# Reading a nanobody interface on glutathione peroxidase

Our target is a glutathione peroxidase from Pseudomonadota, possibly a single domain of the protein. The site spans helices, strands and loops, mixing hydrophobic side chains with polar and charged ones.

Target sequence: MDLAQRFAGQPVLVVNTASHCGFTNQFKELEAIHQRYKDRGLKVVGFSSDDFDQEAESEAKAAEVCFVNFGVSFDMFATIPVRGAGAHPLFRELARQAEEPRWNFHKYVIDRDGKVVASFPSRTKPDAPDVIRAIEKVL

Starting nanobody (VHH), 113 residues: QVQLVESGGGLVQPGRSLRLSCAASGYTIRYYVMAWYRQAPGKQRELVASIVASFFTYYADSVKGRFTISRDNGKNTVYLQMNSLKPEDTAVYYCNVPGSSYWGQGTQVTVSS

Co-folded model of the target and the binder:
Amino acid sequence: MDLAQRFAGQPVLVVNTASHCGFTNQFKELEAIHQRYKDRGLKVVGFSSDDFDQEAESEAKAAEVCFVNFGVSFDMFATIPVRGAGAHPLFRELARQAEEPRWNFHKYVIDRDGKVVASFPSRTKPDAPDVIRAIEKVL
Amino acid sequence: QVQLVESGGGLVQPGRSLRLSCAASGYTIRYYVMAWYRQAPGKQRELVASIVASFFTYYADSVKGRFTISRDNGKNTVYLQMNSLKPEDTAVYYCNVPGSSYWGQGTQVTVSS
Repeated sequence: MDLAQRFAGQPVLVVNTASHCGFTNQFKELEAIHQRYKDRGLKVVGFSSDDFDQEAESEAKAAEVCFVNFGVSFDMFATIPVRGAGAHPLFRELARQAEEPRWNFHKYVIDRDGKVVASFPSRTKPDAPDVIRAIEKVL
Repeated sequence: QVQLVESGGGLVQPGRSLRLSCAASGYTIRYYVMAWYRQAPGKQRELVASIVASFFTYYADSVKGRFTISRDNGKNTVYLQMNSLKPEDTAVYYCNVPGSSYWGQGTQVTVSS
């Protein structure tokens, strides 16, 4: 799978996010990263999933309302499988190059050639120095 | 209730083109990864193409270079442009959100002399 053709040759920060909008300050931090780097060519893309929310009966509709009301300006997508054999092809490729997400807010920094140059677990904030260094390297 | 309605299928000769449409209701497709699947008789349903906004697409190797997925957020509709059709493309085509277990009726595409 050639991520470069799929991303049109842009560096990308991919994040699997929570399916419920009240979960973390990380949406705020991701928005700040988006604003900081959008004019330098970085694409920030979030993907919601229910894979880690055992209580979610949740629907794409509920996540959609949450994203609209949350007010982030980077691209957010509701309800997509992110791990296991049923994962969307994007996340299967991310897992192949690095690792599959273990929890919400796993982060992947992808260069213009579609190579994952770094991945970060949920506990690493989007604005952590290691994340910023990875982003700067791929700009 | 969420509904996805496929249309645009038909009987065509090899080498010709068709454009499939998927009209969505209950979704605002702008917030969803959308995909086309197909199922030939006696075969498993397979992912054909997927679109994430206007900047990321995925195509199965069997259709890459011939099929193009696209979307129109204003019409809440997803499209599959199918060029250079082959008999092997004969199937019922479905659109869906990846990971959903809910399927519409699909639209039949038959490529035959």

All structures and outcomes here come from comparing computed models of the interface, not from measurement. Numbering runs sequentially along each chain rather than following an antibody scheme.

## Y31N and F56S

The binder's Y31, in CDR1, rests against target E64 and V68 and shares a backbone hydrogen bond with A78. Its F56, in CDR2, lies on target R6, F7 and L90. Is binding lost when both rings become small polar groups?

Yes, predicted binding declines sharply, and no reliable pose emerges. Lost packing is a plausible cause, but we cannot separate the two mutations.

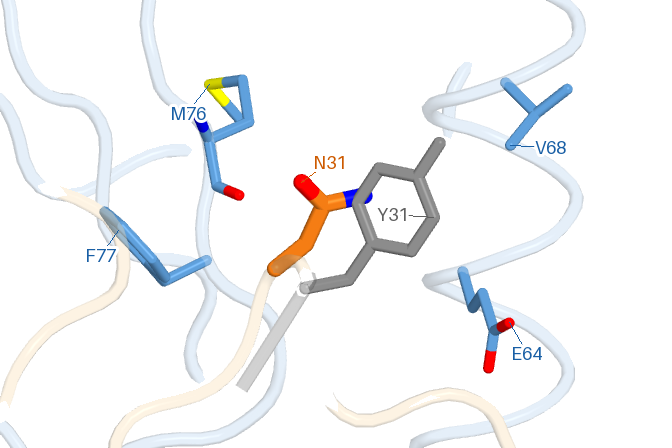
Y31N laid onto the earlier pose, with the old side chain gray, the new one orange and target E64, V68, M76 and F77 blue. Only one of the repeated predictions is pictured each time, with dashes for its possible hydrogen bonds; the text counts only contacts that most of the models share.

## Y32R and Y58F

The binder's Y32, in CDR1, touches target A60, E64 and A78, and hydrogen-bonds to E64 and the backbones of A60 and K61. Its Y58, in CDR2, meets target P89. True or false: Y32R with Y58F changes binding very little.

False; modelled binding deteriorates badly, leaving the nanobody's position uncertain. Flexible, charged arginine may replace the ring poorly, though the hydroxyl lost at 58 could also matter.

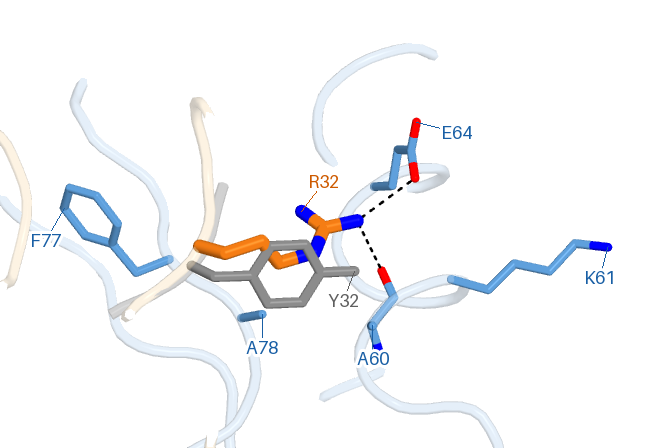
Y32R beside target A60, K61, E64, F77 and A78.

## Y31W and A53L

Now we enlarge binder Y31, beside target E64 and V68, and binder A53, which sits in CDR2 against target F77. Does this candidate improve on the start?

No, expected binding falls steeply, with no convincing complex. Perhaps one or both positions lack room for the added bulk.

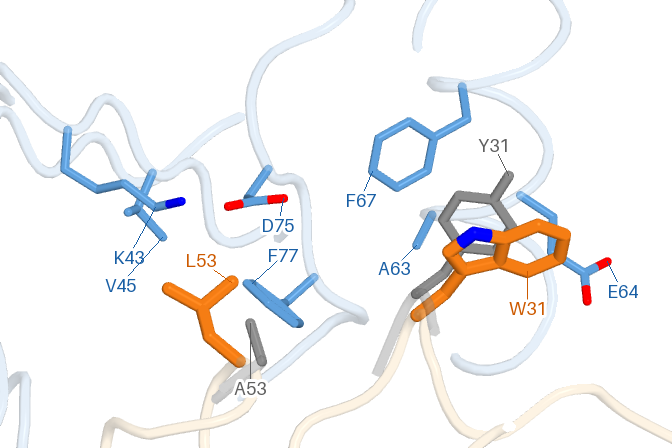
Y31W and A53L near target E64, F67, D75 and F77.

## Y27F and Y32L

In the binder's CDR1, Y27 only grazes target A60 and E64, while Y32 both contacts and hydrogen-bonds to them. Do phenylalanine at 27 and leucine at 32 cost us binding?

Yes, the predicted loss is large, and the pose is unresolved. Leucine's side chain cannot form hydrogen bonds, making Y32L the likelier cause, though it is not tested alone.

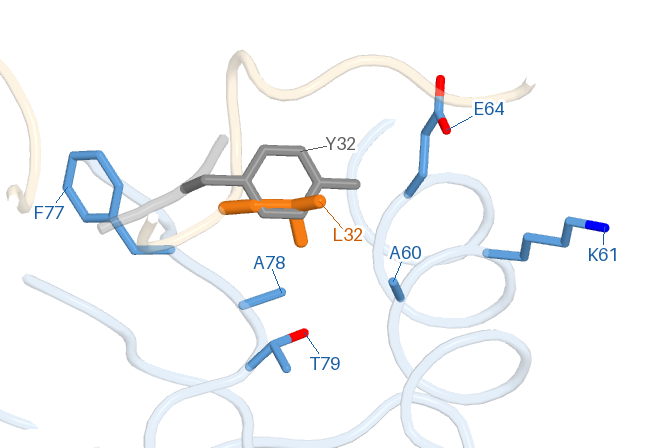
Y32L with target A60, K61, E64 and A78.

## G26R and A53G

The binder's G26, in CDR1, brushes target K61, and its A53 presses a methyl group onto target F77. True or false: adding arginine at 26 and removing that methyl makes little difference.

False; computed binding improves, and we carry both mutations forward. R26 finds no lasting partner, G53 only skims target F77, and binder Y32 loses its hydrogen bond to target K61. These contacts do not explain the gain, although glycine may let CDR2 settle differently.

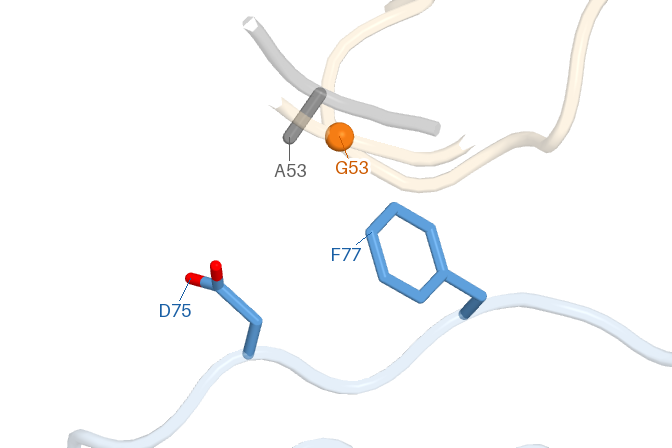
A53G next to target D75 and F77.

## F56G

This mutation strips away the binder ring that covers target R6, F7 and L90. Does the candidate bind better than the best design so far?

No, predicted binding is far weaker, and no dependable pose remains. With just one mutation, we can assign the loss to position 56. The missing hydrophobic surface probably matters, and glycine may also loosen the loop.

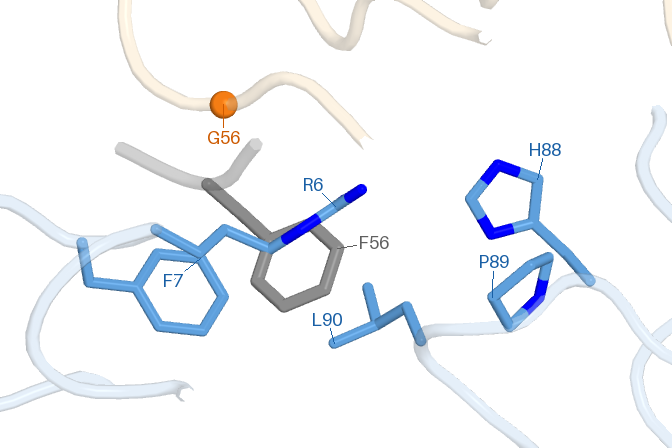
F56G facing target R6, F7, H88, P89 and L90.

## F55I

In CDR2, binder F55 now nestles among target F7, V12, V45 and F47, with a backbone hydrogen bond to A8. Is binding lost with isoleucine here?

Yes, modelled binding declines. I55 keeps target F7 and V45 and picks up K43, D75 and F77, but gives up V12, F47 and the A8 bond. Elsewhere, binder V33 loses target H88, while binder Y58 gains target M1. The shorter, branched side chain seems unable to reach as far into the hydrophobic patch.

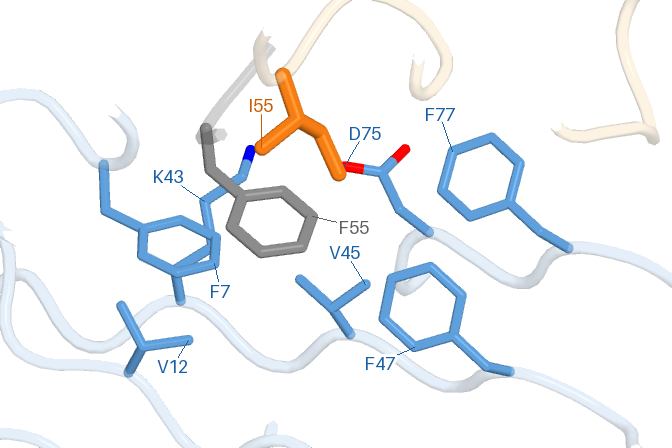
F55I among target F7, V12, K43, V45, F47, D75 and F77.

## V33W and Y58F

The binder's V33, in CDR1, fits among target F47, F77, I80 and H88, and its Y58 leans on target P89. True or false: tryptophan at 33 with phenylalanine at 58 hardly affects binding.

False; expected binding drops greatly, without a trustworthy pose. Tryptophan probably overfills a space suited to valine, though Y58F may contribute.

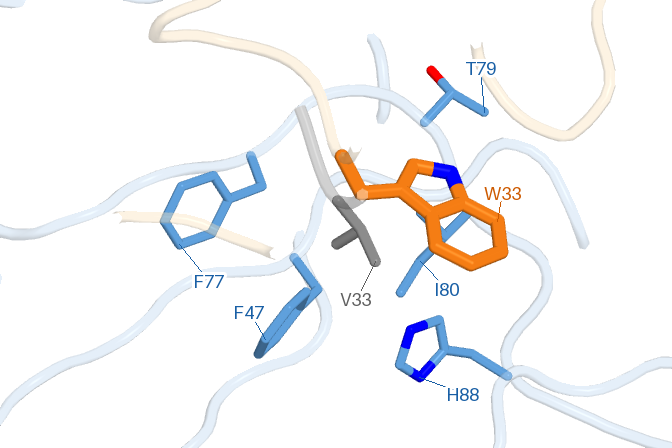
V33W amid target F47, F77, I80 and H88.

## Y27R and Y31H

Binder Y27 now has no stable contact. Binder Y31 touches target E64, F67 and V68 and keeps its backbone bond to A78. Do arginine at 27 and histidine at 31 improve binding?

Yes, predicted binding improves, and both join the best design so far. H31 retains target F67 and the A78 bond and adds a hydrogen bond to the backbone of target M76. R27 stays unengaged, and binder Y32 loses its bond to target A60. A compact polar ring may suit this exposed backbone, but we cannot credit either mutation alone.

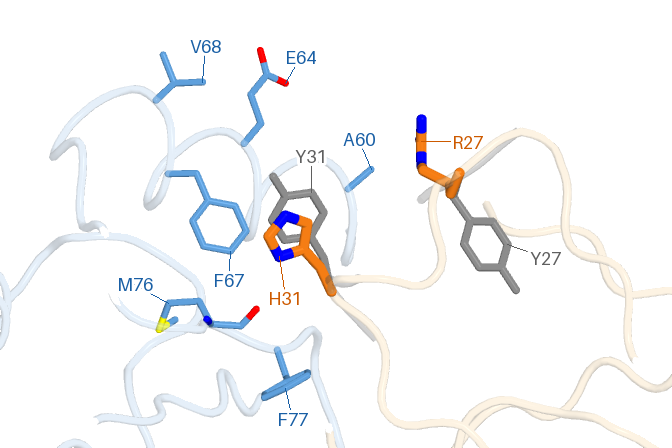
Y31H and Y27R with target A60, E64, F67, V68 and M76.

## R27Y and S101P

Neither binder R27 nor S101, in CDR3, holds onto the target. Do we lose binding by restoring tyrosine at 27 and placing proline at 101?

Yes, computed binding declines. Neither new residue makes a lasting contact, yet binder F55 loses target L90, and binder T57 loses its backbone bond to target R6. This suggests an indirect effect, perhaps through loop shape.

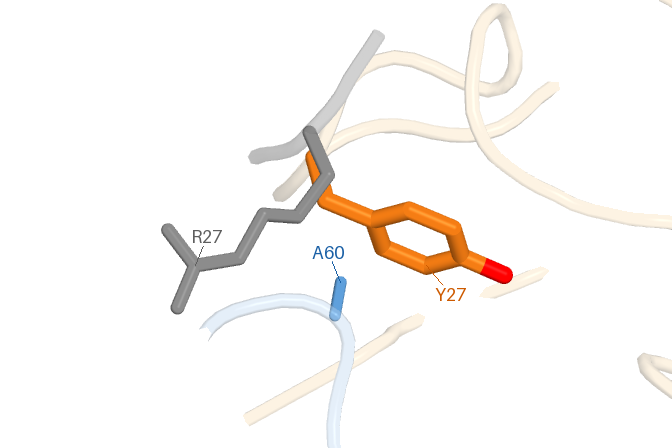
R27Y near target A60.

## F56I

Binder F56 now spans target R6, F7, H88, P89 and L90. True or false: isoleucine, also hydrophobic, leaves binding much the same.

False; predicted binding deteriorates severely. I56 reaches only target R6 and F7. Binder V33 loses target H88, and binder F55 trades target V12 and its A8 bond for F77. Apparently it takes a broad ring to bridge these two stretches of the target.

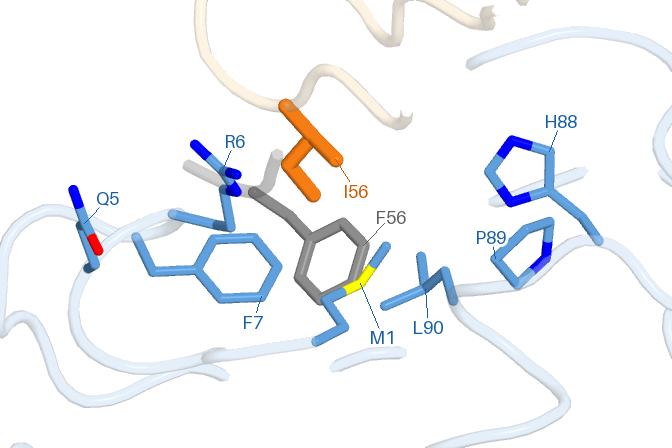
F56I against target R6, F7, H88, P89 and L90.

## Y32W and Y58N

Binder Y32 now rests only on target A78, and binder Y58 on target P89. Does a larger ring at 32, with a small amide at 58, strengthen binding?

No, modelled binding is much poorer, and the complex is ill defined. Crowding at 32, lost ring packing against proline at 58, or both could be responsible.

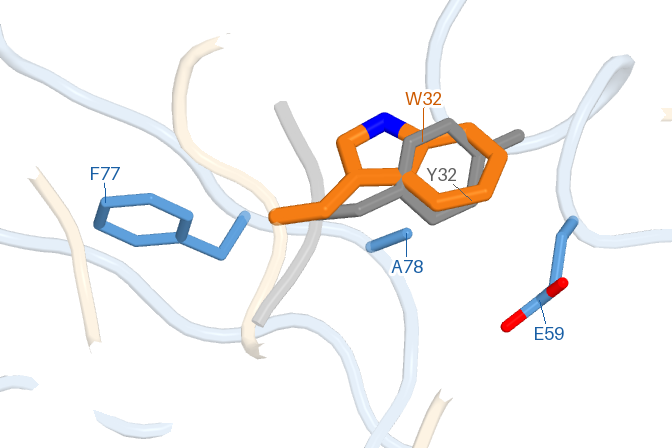
Y32W laid onto the earlier pose, near target E59, F77 and A78.

## Y102K

The binder's Y102, in CDR3, has no consistent target partner. Is binding lost with lysine?

No, it is predicted to be preserved. Lysine also stays clear of the target, which probably explains the tolerance. With no clear gain, we keep Y102.

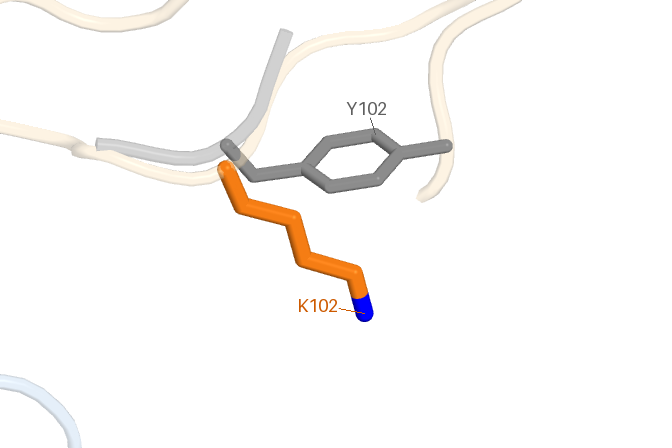
Y102K, with no target residue close enough to draw.

## P98L and G99E

In the binder's CDR3, P98 sits against target H88, and G99 lightly brushes target P81. True or false: leucine and glutamate here change little.

False; expected binding worsens drastically, and no credible pose appears. Proline restricts the backbone while glycine permits unusual turns, so replacing both may reshape the loop.

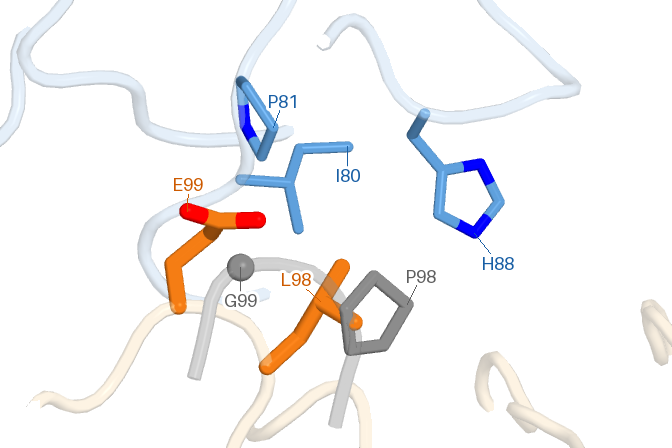
P98L and G99E beside target I80, P81 and H88.

## T28N

Binder T28, in CDR1, hydrogen-bonds to target E64 in the starting design but has no persistent contact in the best design so far. Does asparagine improve binding?

Yes, computed binding improves, and we keep T28N. N28 makes no persistent contact either, so the contacts leave this gain unexplained.

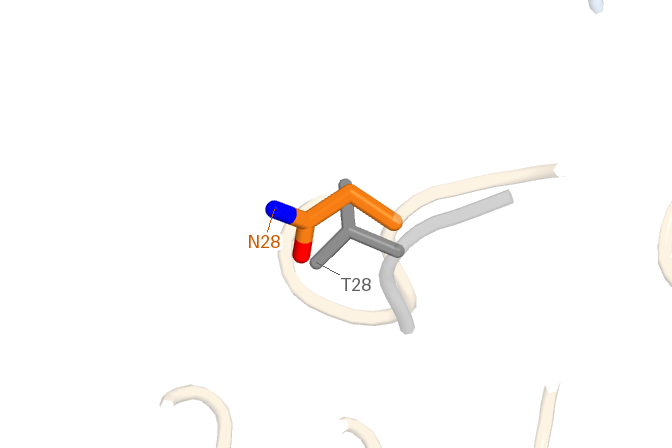
T28N, with no target residue near enough to show.

## V33L and V52L

The binder's V33 and its CDR2 neighbour V52 both press on target F47 and F77, with V33 also meeting I80 and H88. Is binding lost when each grows by one carbon?

Yes, predicted binding falls heavily, and the nanobody cannot be placed reliably. The fit may be too snug for leucine at one or both positions.

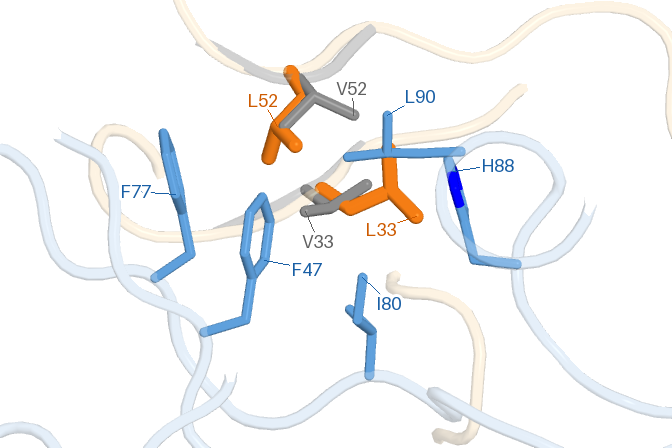
V33L and V52L laid onto the earlier pose, with target F47, F77, I80 and H88.

## V52L and G53V

Binder V52 contacts target F47 and F77, while binder G53 just reaches F77. True or false: enlarging these two leaves binding nearly unchanged.

False; modelled binding deteriorates sharply, again with no settled pose. Crowding near target F77 would fit every candidate that enlarges 52 or 53, though none isolates either position.

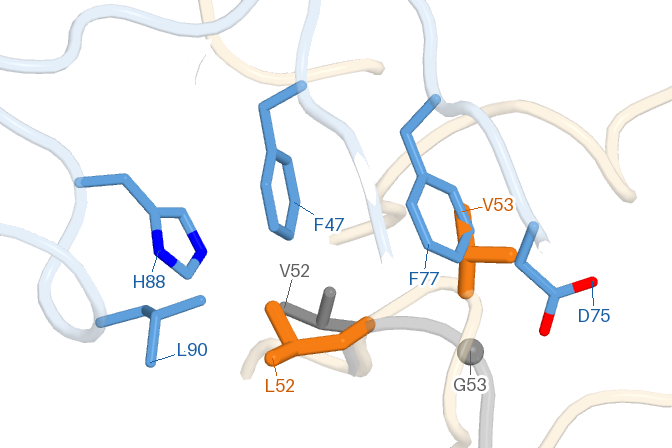
V52L and G53V near target F47, D75 and F77.

## What this target wants from a binder

The best design overall carries G26R, Y27R, T28N, Y31H and A53G. It is predicted to bind far better than the start, with a confidently modelled interface.

Final sequence: QVQLVESGGGLVQPGRSLRLSCAASRRNIRHYVMAWYRQAPGKQRELVASIVGSFFTYYADSVKGRFTISRDNGKNTVYLQMNSLKPEDTAVYYCNVPGSSYWGQGTQVTVSS

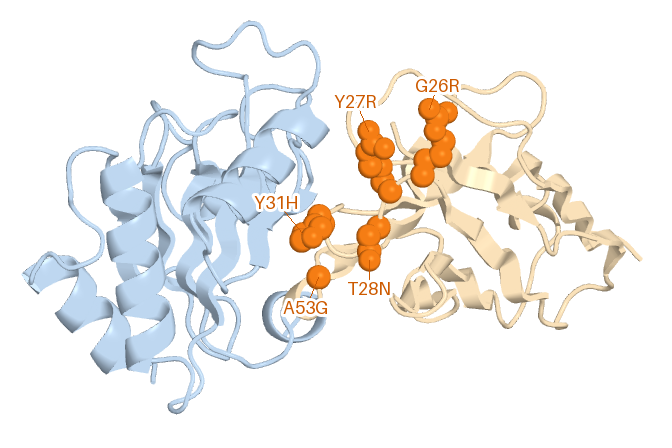
The whole final complex, with the target pale blue, the binder pale orange and side chains that differ from the start as orange spheres.

The predictions favor two aromatic anchors in CDR2. Binder F55 lies on target V12, V14, K43, V45, F47 and L90, while binder F56 bridges target R6 and F7 to H88, P89 and L90. Isoleucine falls short at both, especially 56. Beside them, target F47 and F77 appear to prefer small binder residues: valines at 33 and 52 and glycine at 53.

Hydrogen bonds surround this hydrophobic centre. The binder's H31, a compact polar ring, bonds to the target backbone at M76, and the backbones of binder H31, F55 and T57 pair with target A78, A8 and R6, respectively. Binder S50 bonds to target H88.

The models also favor keeping binder Y32 on target A78, binder Y58 on target P89 and binder P98 on target H88, although that evidence comes from paired mutations. They argue against shrinking the anchors, adding bulk around target F77, or replacing the CDR3 proline and glycine together. Residues without steady contacts still deserve attention, since even they can shift predicted binding.